User: The target is a bacterial DUF2780 domain-containing protein: MSSFDIKEKTLDLIELLIKKLGINHQQAMGGAGLILQVAKDKLDGSDFSELAKHISGLDDILAAAPKSGGLMGSLGGLASGLGGGGDKIAMMTKLAGGFSKLDLGTDMIMKFFPVIETYFRKKGDDALDSVLNKITNKFG

The starting binder is a nanobody: QVQLVESGGGLVQAGGSLRLSCAASGFTFSSKNFYWYRQAPGKEREWVAAILYIDDLTEYADSVKGRFTISRDNAKNTVYLQMNSLKPEDTAVYYCYVSTSRGYWGQGTQVTVSA

How does it sit on the target?

Model: All structures and outcomes here are computed, and none of these binders has been made or measured. Numbering is sequential along each chain, not an antibody scheme.

The nanobody lies across the target helix carrying P114, T118 and R121, holding it with N33 and Y35 in CDR1, L52 to I54 in CDR2, and framework residues Y37 and W47. On one side, binder L57 to E59 meet target K20. On the other, CDR3 reaches target R121 and N133.

User: Binder G103 in CDR3 only grazes target N133. I'm curious whether G103S leaves the target bound more firmly than the starting design does.

Model: Yes, far more firmly in the prediction, and this variant becomes the current lead. S103 hydrogen-bonds to target N133, and the backbone of binder S101 gains a bond to target N137. These likely anchor CDR3, outweighing a lost hydrogen bond between binder N33 and target E117.

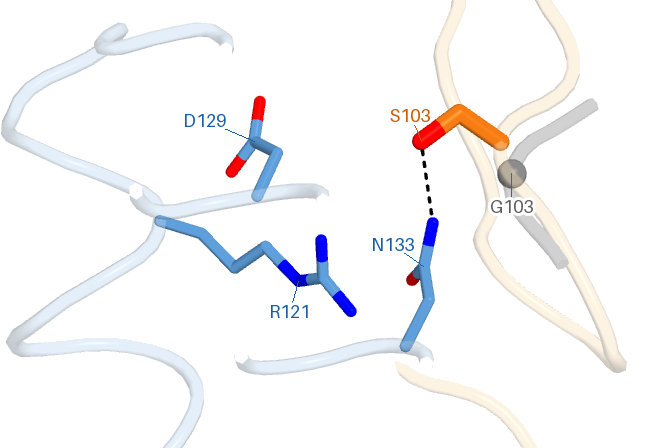
G103S beside target R121, D129 and N133, with the old residue gray, the new one orange and the target's residues blue. In every panel, a dashed line is a polar contact in that particular model; the text goes by what most predictions agree on, which may be fewer bonds.

User: Binder S99 in CDR3 hydrogen-bonds to target R121 and N133. True or false: S99Q makes the nanobody a weaker binder.

Model: True, it is predicted to be much weaker. No reliable bound arrangement emerges, so the new contacts are unknown. Glutamine may be too long for the space serine occupies.

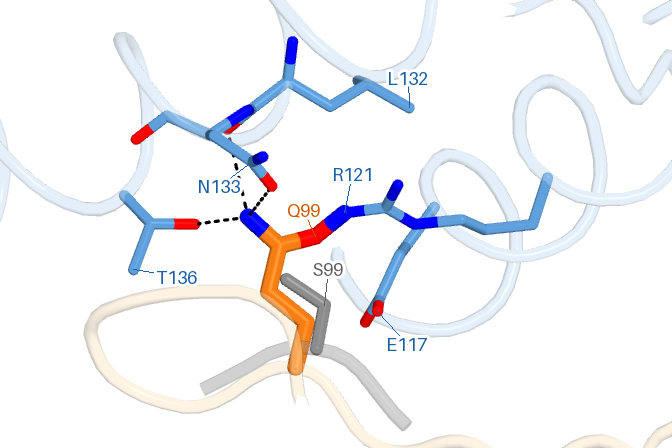
S99Q with target E117, R121, N133 and T136.

User: Binder S103 now hydrogen-bonds to target N133. Would S103T make the binder better?

Model: Probably not; it looks far worse. T103 merely brushes target R121, D129 and N133, without serine's hydrogen bond. Its extra methyl group may misalign the hydroxyl, and new bonds elsewhere, to target E117 and D129, do not compensate.

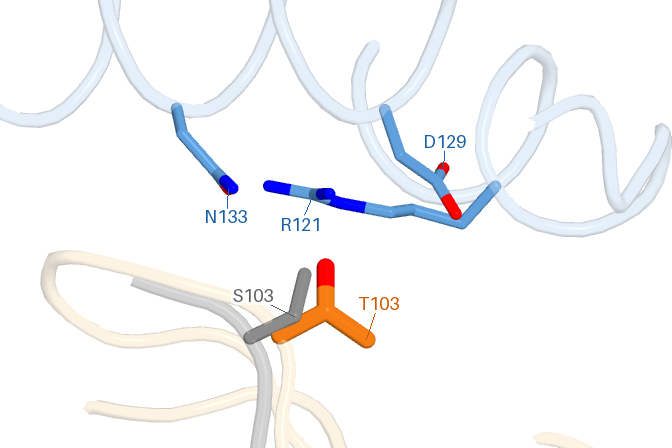
S103T with target R121, D129 and N133.

User: Binder L57 in CDR2 rests against target K20. Will L57F let the binder engage the target more strongly?

Model: No, much less strongly, as modelled. F57 still lies against K20, while binder E59 loses its packing against target K122. The rigid ring may fit this edge less well than leucine.

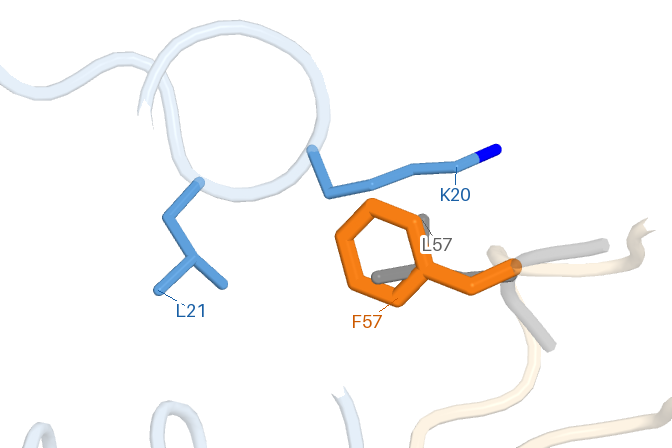
L57F with target K20 and L21.

User: Binder L52 in CDR2 covers target P114, V115 and T118. Does L52M leave the target more firmly bound than the current lead does?

Model: Yes, predicted binding is firmer, and L52M joins G103S in the current lead. M52 touches the same residues, so the contacts alone do not explain the gain. Flexible, unbranched methionine may follow the helix surface more closely.

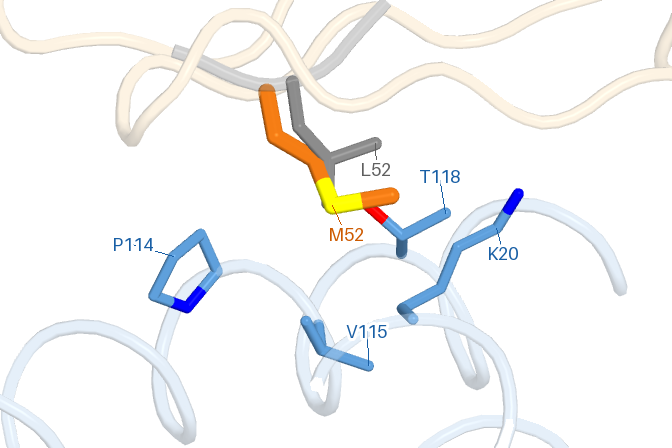
L52M with target K20, P114, V115 and T118.

User: Back to binder S103 and its hydrogen bond to target N133. True or false: S103P weakens binding.

Model: True, computed binding falls sharply. P103 sits against N133 but has no hydroxyl to bond with it, and the backbone bond from binder S101 to target N137 also disappears. Proline probably both removes an anchor and constrains the loop.

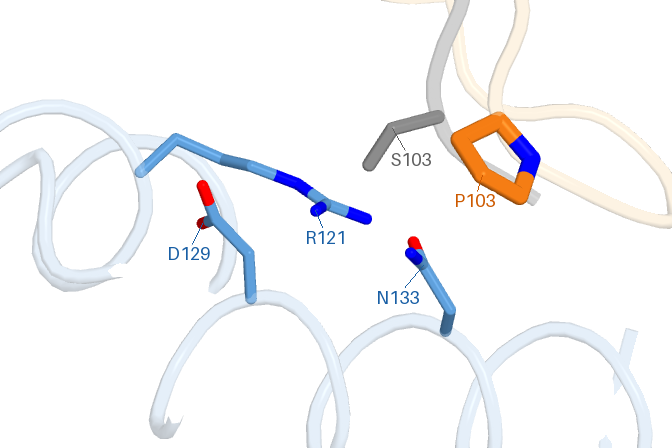
S103P with target R121, D129 and N133.

User: Binder L57 leans on target K20. Would L57V be an improvement?

Model: Probably not; it looks worse. V57 keeps the K20 contact, leaving no obvious cause. The shorter valine may cover less of the lysine's hydrocarbon stem.

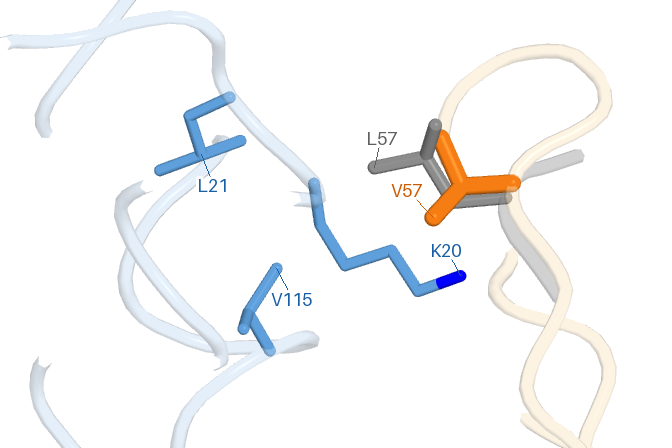
L57V with target K20, L21 and V115.

User: Binder S101 in CDR3 hydrogen-bonds to target N137 through its backbone. Will S101G make the binder engage more strongly?

Model: Yes, more strongly by prediction, so the current lead now carries G103S, L52M and S101G. G101 keeps the same bond, which needs no side chain. Glycine's backbone freedom may let the loop make it with less strain, though the contacts cannot show that.

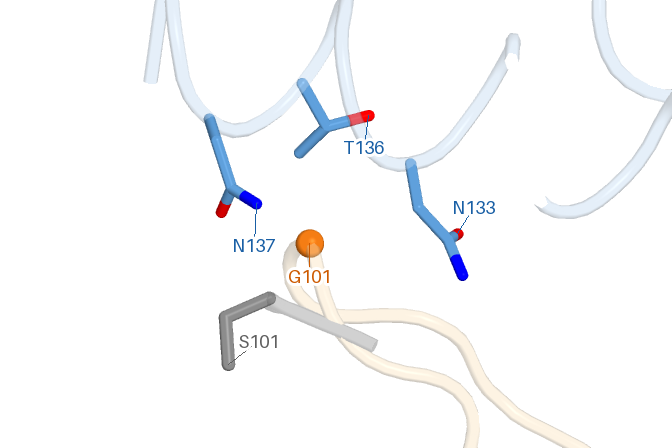
S101G with target N133, T136 and N137.

User: In the current lead, binder Y35 in CDR1 lies against target T118 and R121. I wonder whether Y35L holds the target more firmly.

Model: No, about as firmly in the prediction, so Y35 stays. L35 keeps the R121 contact but loses T118, and binder N33 stops packing against target E117. The aromatic ring appears dispensable here.

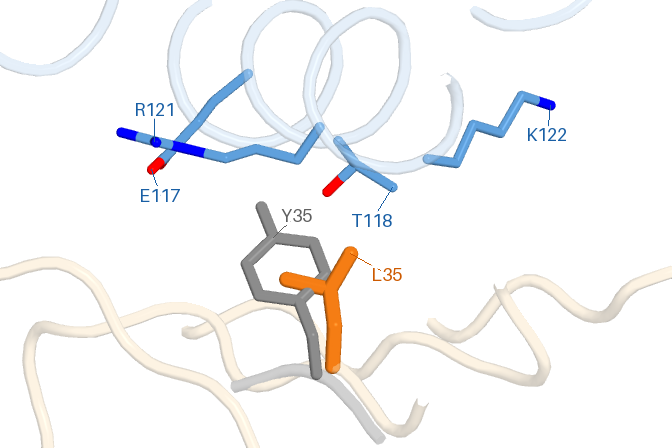
Y35L with target E117, T118, R121 and K122.

User: Binder Y97 in CDR3 presses against target R121 and hydrogen-bonds to it. True or false: Y97F makes a weaker binder.

Model: False; predicted binding hardly shifts, and the mutation is not kept. F97 gives up the hydrogen bond but stays against R121, suggesting that the hydroxyl adds little.

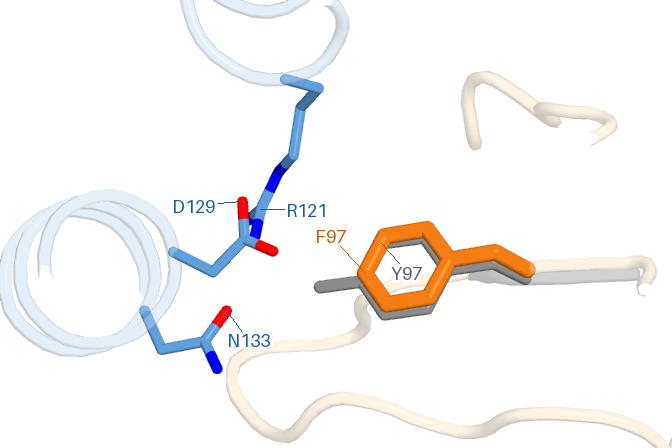
Y97F with target R121, D129 and N133.

User: Binder T100 in CDR3 only skims target T136 and N137. Would T100P improve the binder?

Model: Probably not; it looks much worse. P100 settles against T136, but binder N33 loses its hydrogen bonds to target E117 and T118, and binder E44 comes near target D126, another negative charge. Proline likely reshapes the loop and shifts the whole nanobody, at a cost that new contacts from binder Y35 and W47 do not repay.

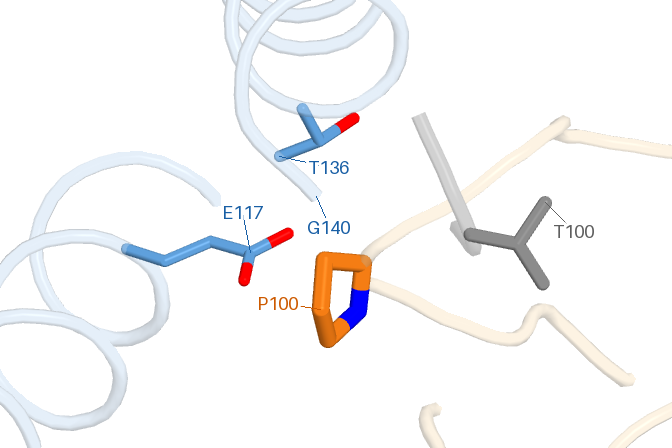
T100P with target E117, T136 and G140, the old binder laid onto the new pose.

User: Binder M52 covers target P114, V115 and T118. Will M52Q give stronger engagement?

Model: No, it is expected to be far weaker. Q52 keeps P114 and V115 but loses T118, and the salt bridge from binder E59 to target K20 breaks. Glutamine resembles methionine in length, so the likely problem is a polar amide on a largely nonpolar patch.

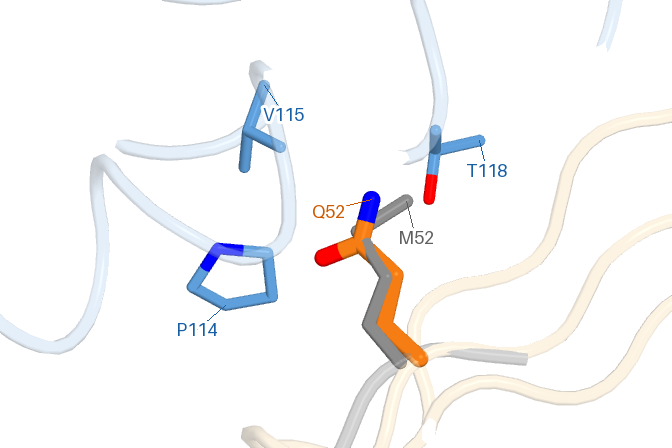
M52Q with target P114, V115 and T118.

User: Binder Y35 still contacts target T118 and R121. Does Y35F leave the target bound more firmly than the current lead does?

Model: No, just about as firmly, as computed, and the current lead stands. F35 keeps both contacts and adds target E117. Together with the leucine variant, this suggests that several bulky side chains can cover R121 about equally well.

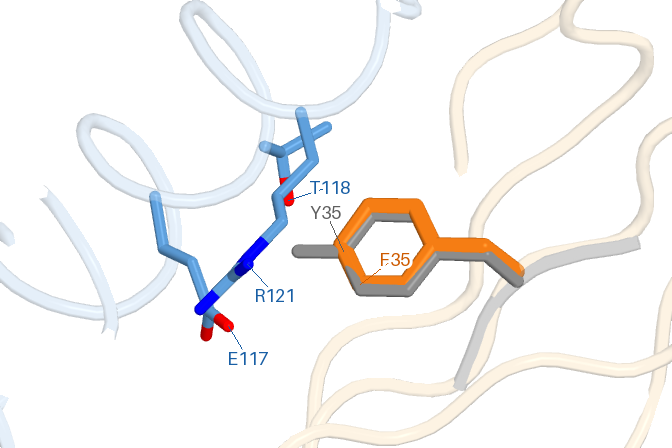
Y35F with target E117, T118 and R121.

User: Binder S99 bridges target R121 and N133 with hydrogen bonds. True or false: S99Y weakens the binder.

Model: True, and the predicted loss is large. Y99 touches target R121, N133 and T136 and hydrogen-bonds to N137, but serine's bonds are gone, as is the backbone bond from binder G101 to N137. As with glutamine, a larger side chain seems to disrupt a close polar fit.

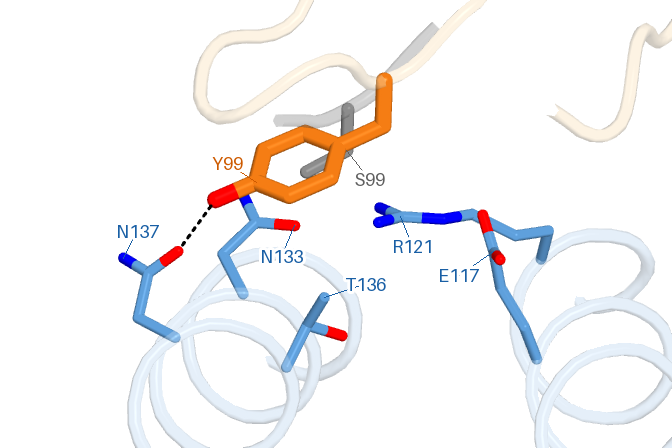
S99Y with target R121, N133, T136 and N137.

User: Binder L57 sits against target K20. Would L57W make the binder better?

Model: Probably not; it looks worse. W57 reaches target L21 and V115 as well as K20, but the current lead's salt bridge from binder D55 to target K111 is lost. Since valine and both aromatic residues fare worse, leucine's shape probably matters more than added contact.

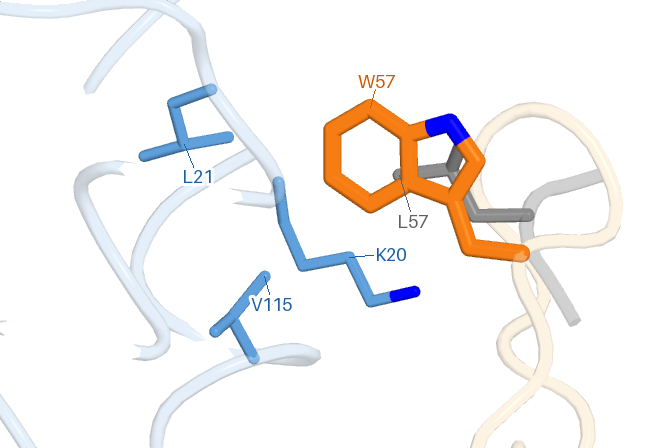
L57W with target K20, L21 and V115.

User: Which design comes out best overall?

Model: The one carrying L52M, S101G and G103S, which has a confidently modelled interface and is predicted to bind far better than the start: QVQLVESGGGLVQAGGSLRLSCAASGFTFSSKNFYWYRQAPGKEREWVAAIMYIDDLTEYADSVKGRFTISRDNAKNTVYLQMNSLKPEDTAVYYCYVSTGRSYWGQGTQVTVSA

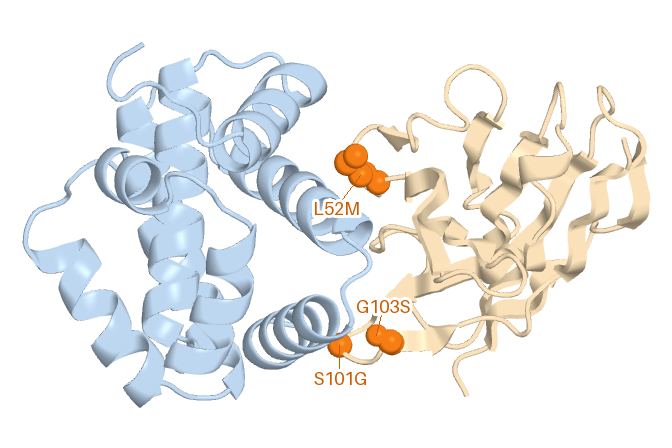
The final complex, with the target pale blue, the binder pale orange and the mutated side chains as orange spheres.

User: What does this target want from a binder?

Model: The predictions favor nonpolar cover over target P114, V115 and T118, with methionine the best of the residues tried at binder position 52, and leucine at 57 against target K20. In CDR3 they favor small residues: serines at 99 and 103 to hydrogen-bond with target N133, and glycine at 101, whose backbone meets target N137.

Around target R121 they are more permissive, accepting tyrosine, phenylalanine or leucine at binder position 35 and tyrosine or phenylalanine at 97. The modelled interface also includes hydrogen bonds from binder N33 to the central helix and salt bridges from binder R45, D55 and E59, though no variant tests these directly.

The predictions argue against larger side chains at binder position 99, proline at 100 or 103, threonine at 103, a polar amide at 52, and valine or aromatic rings at 57.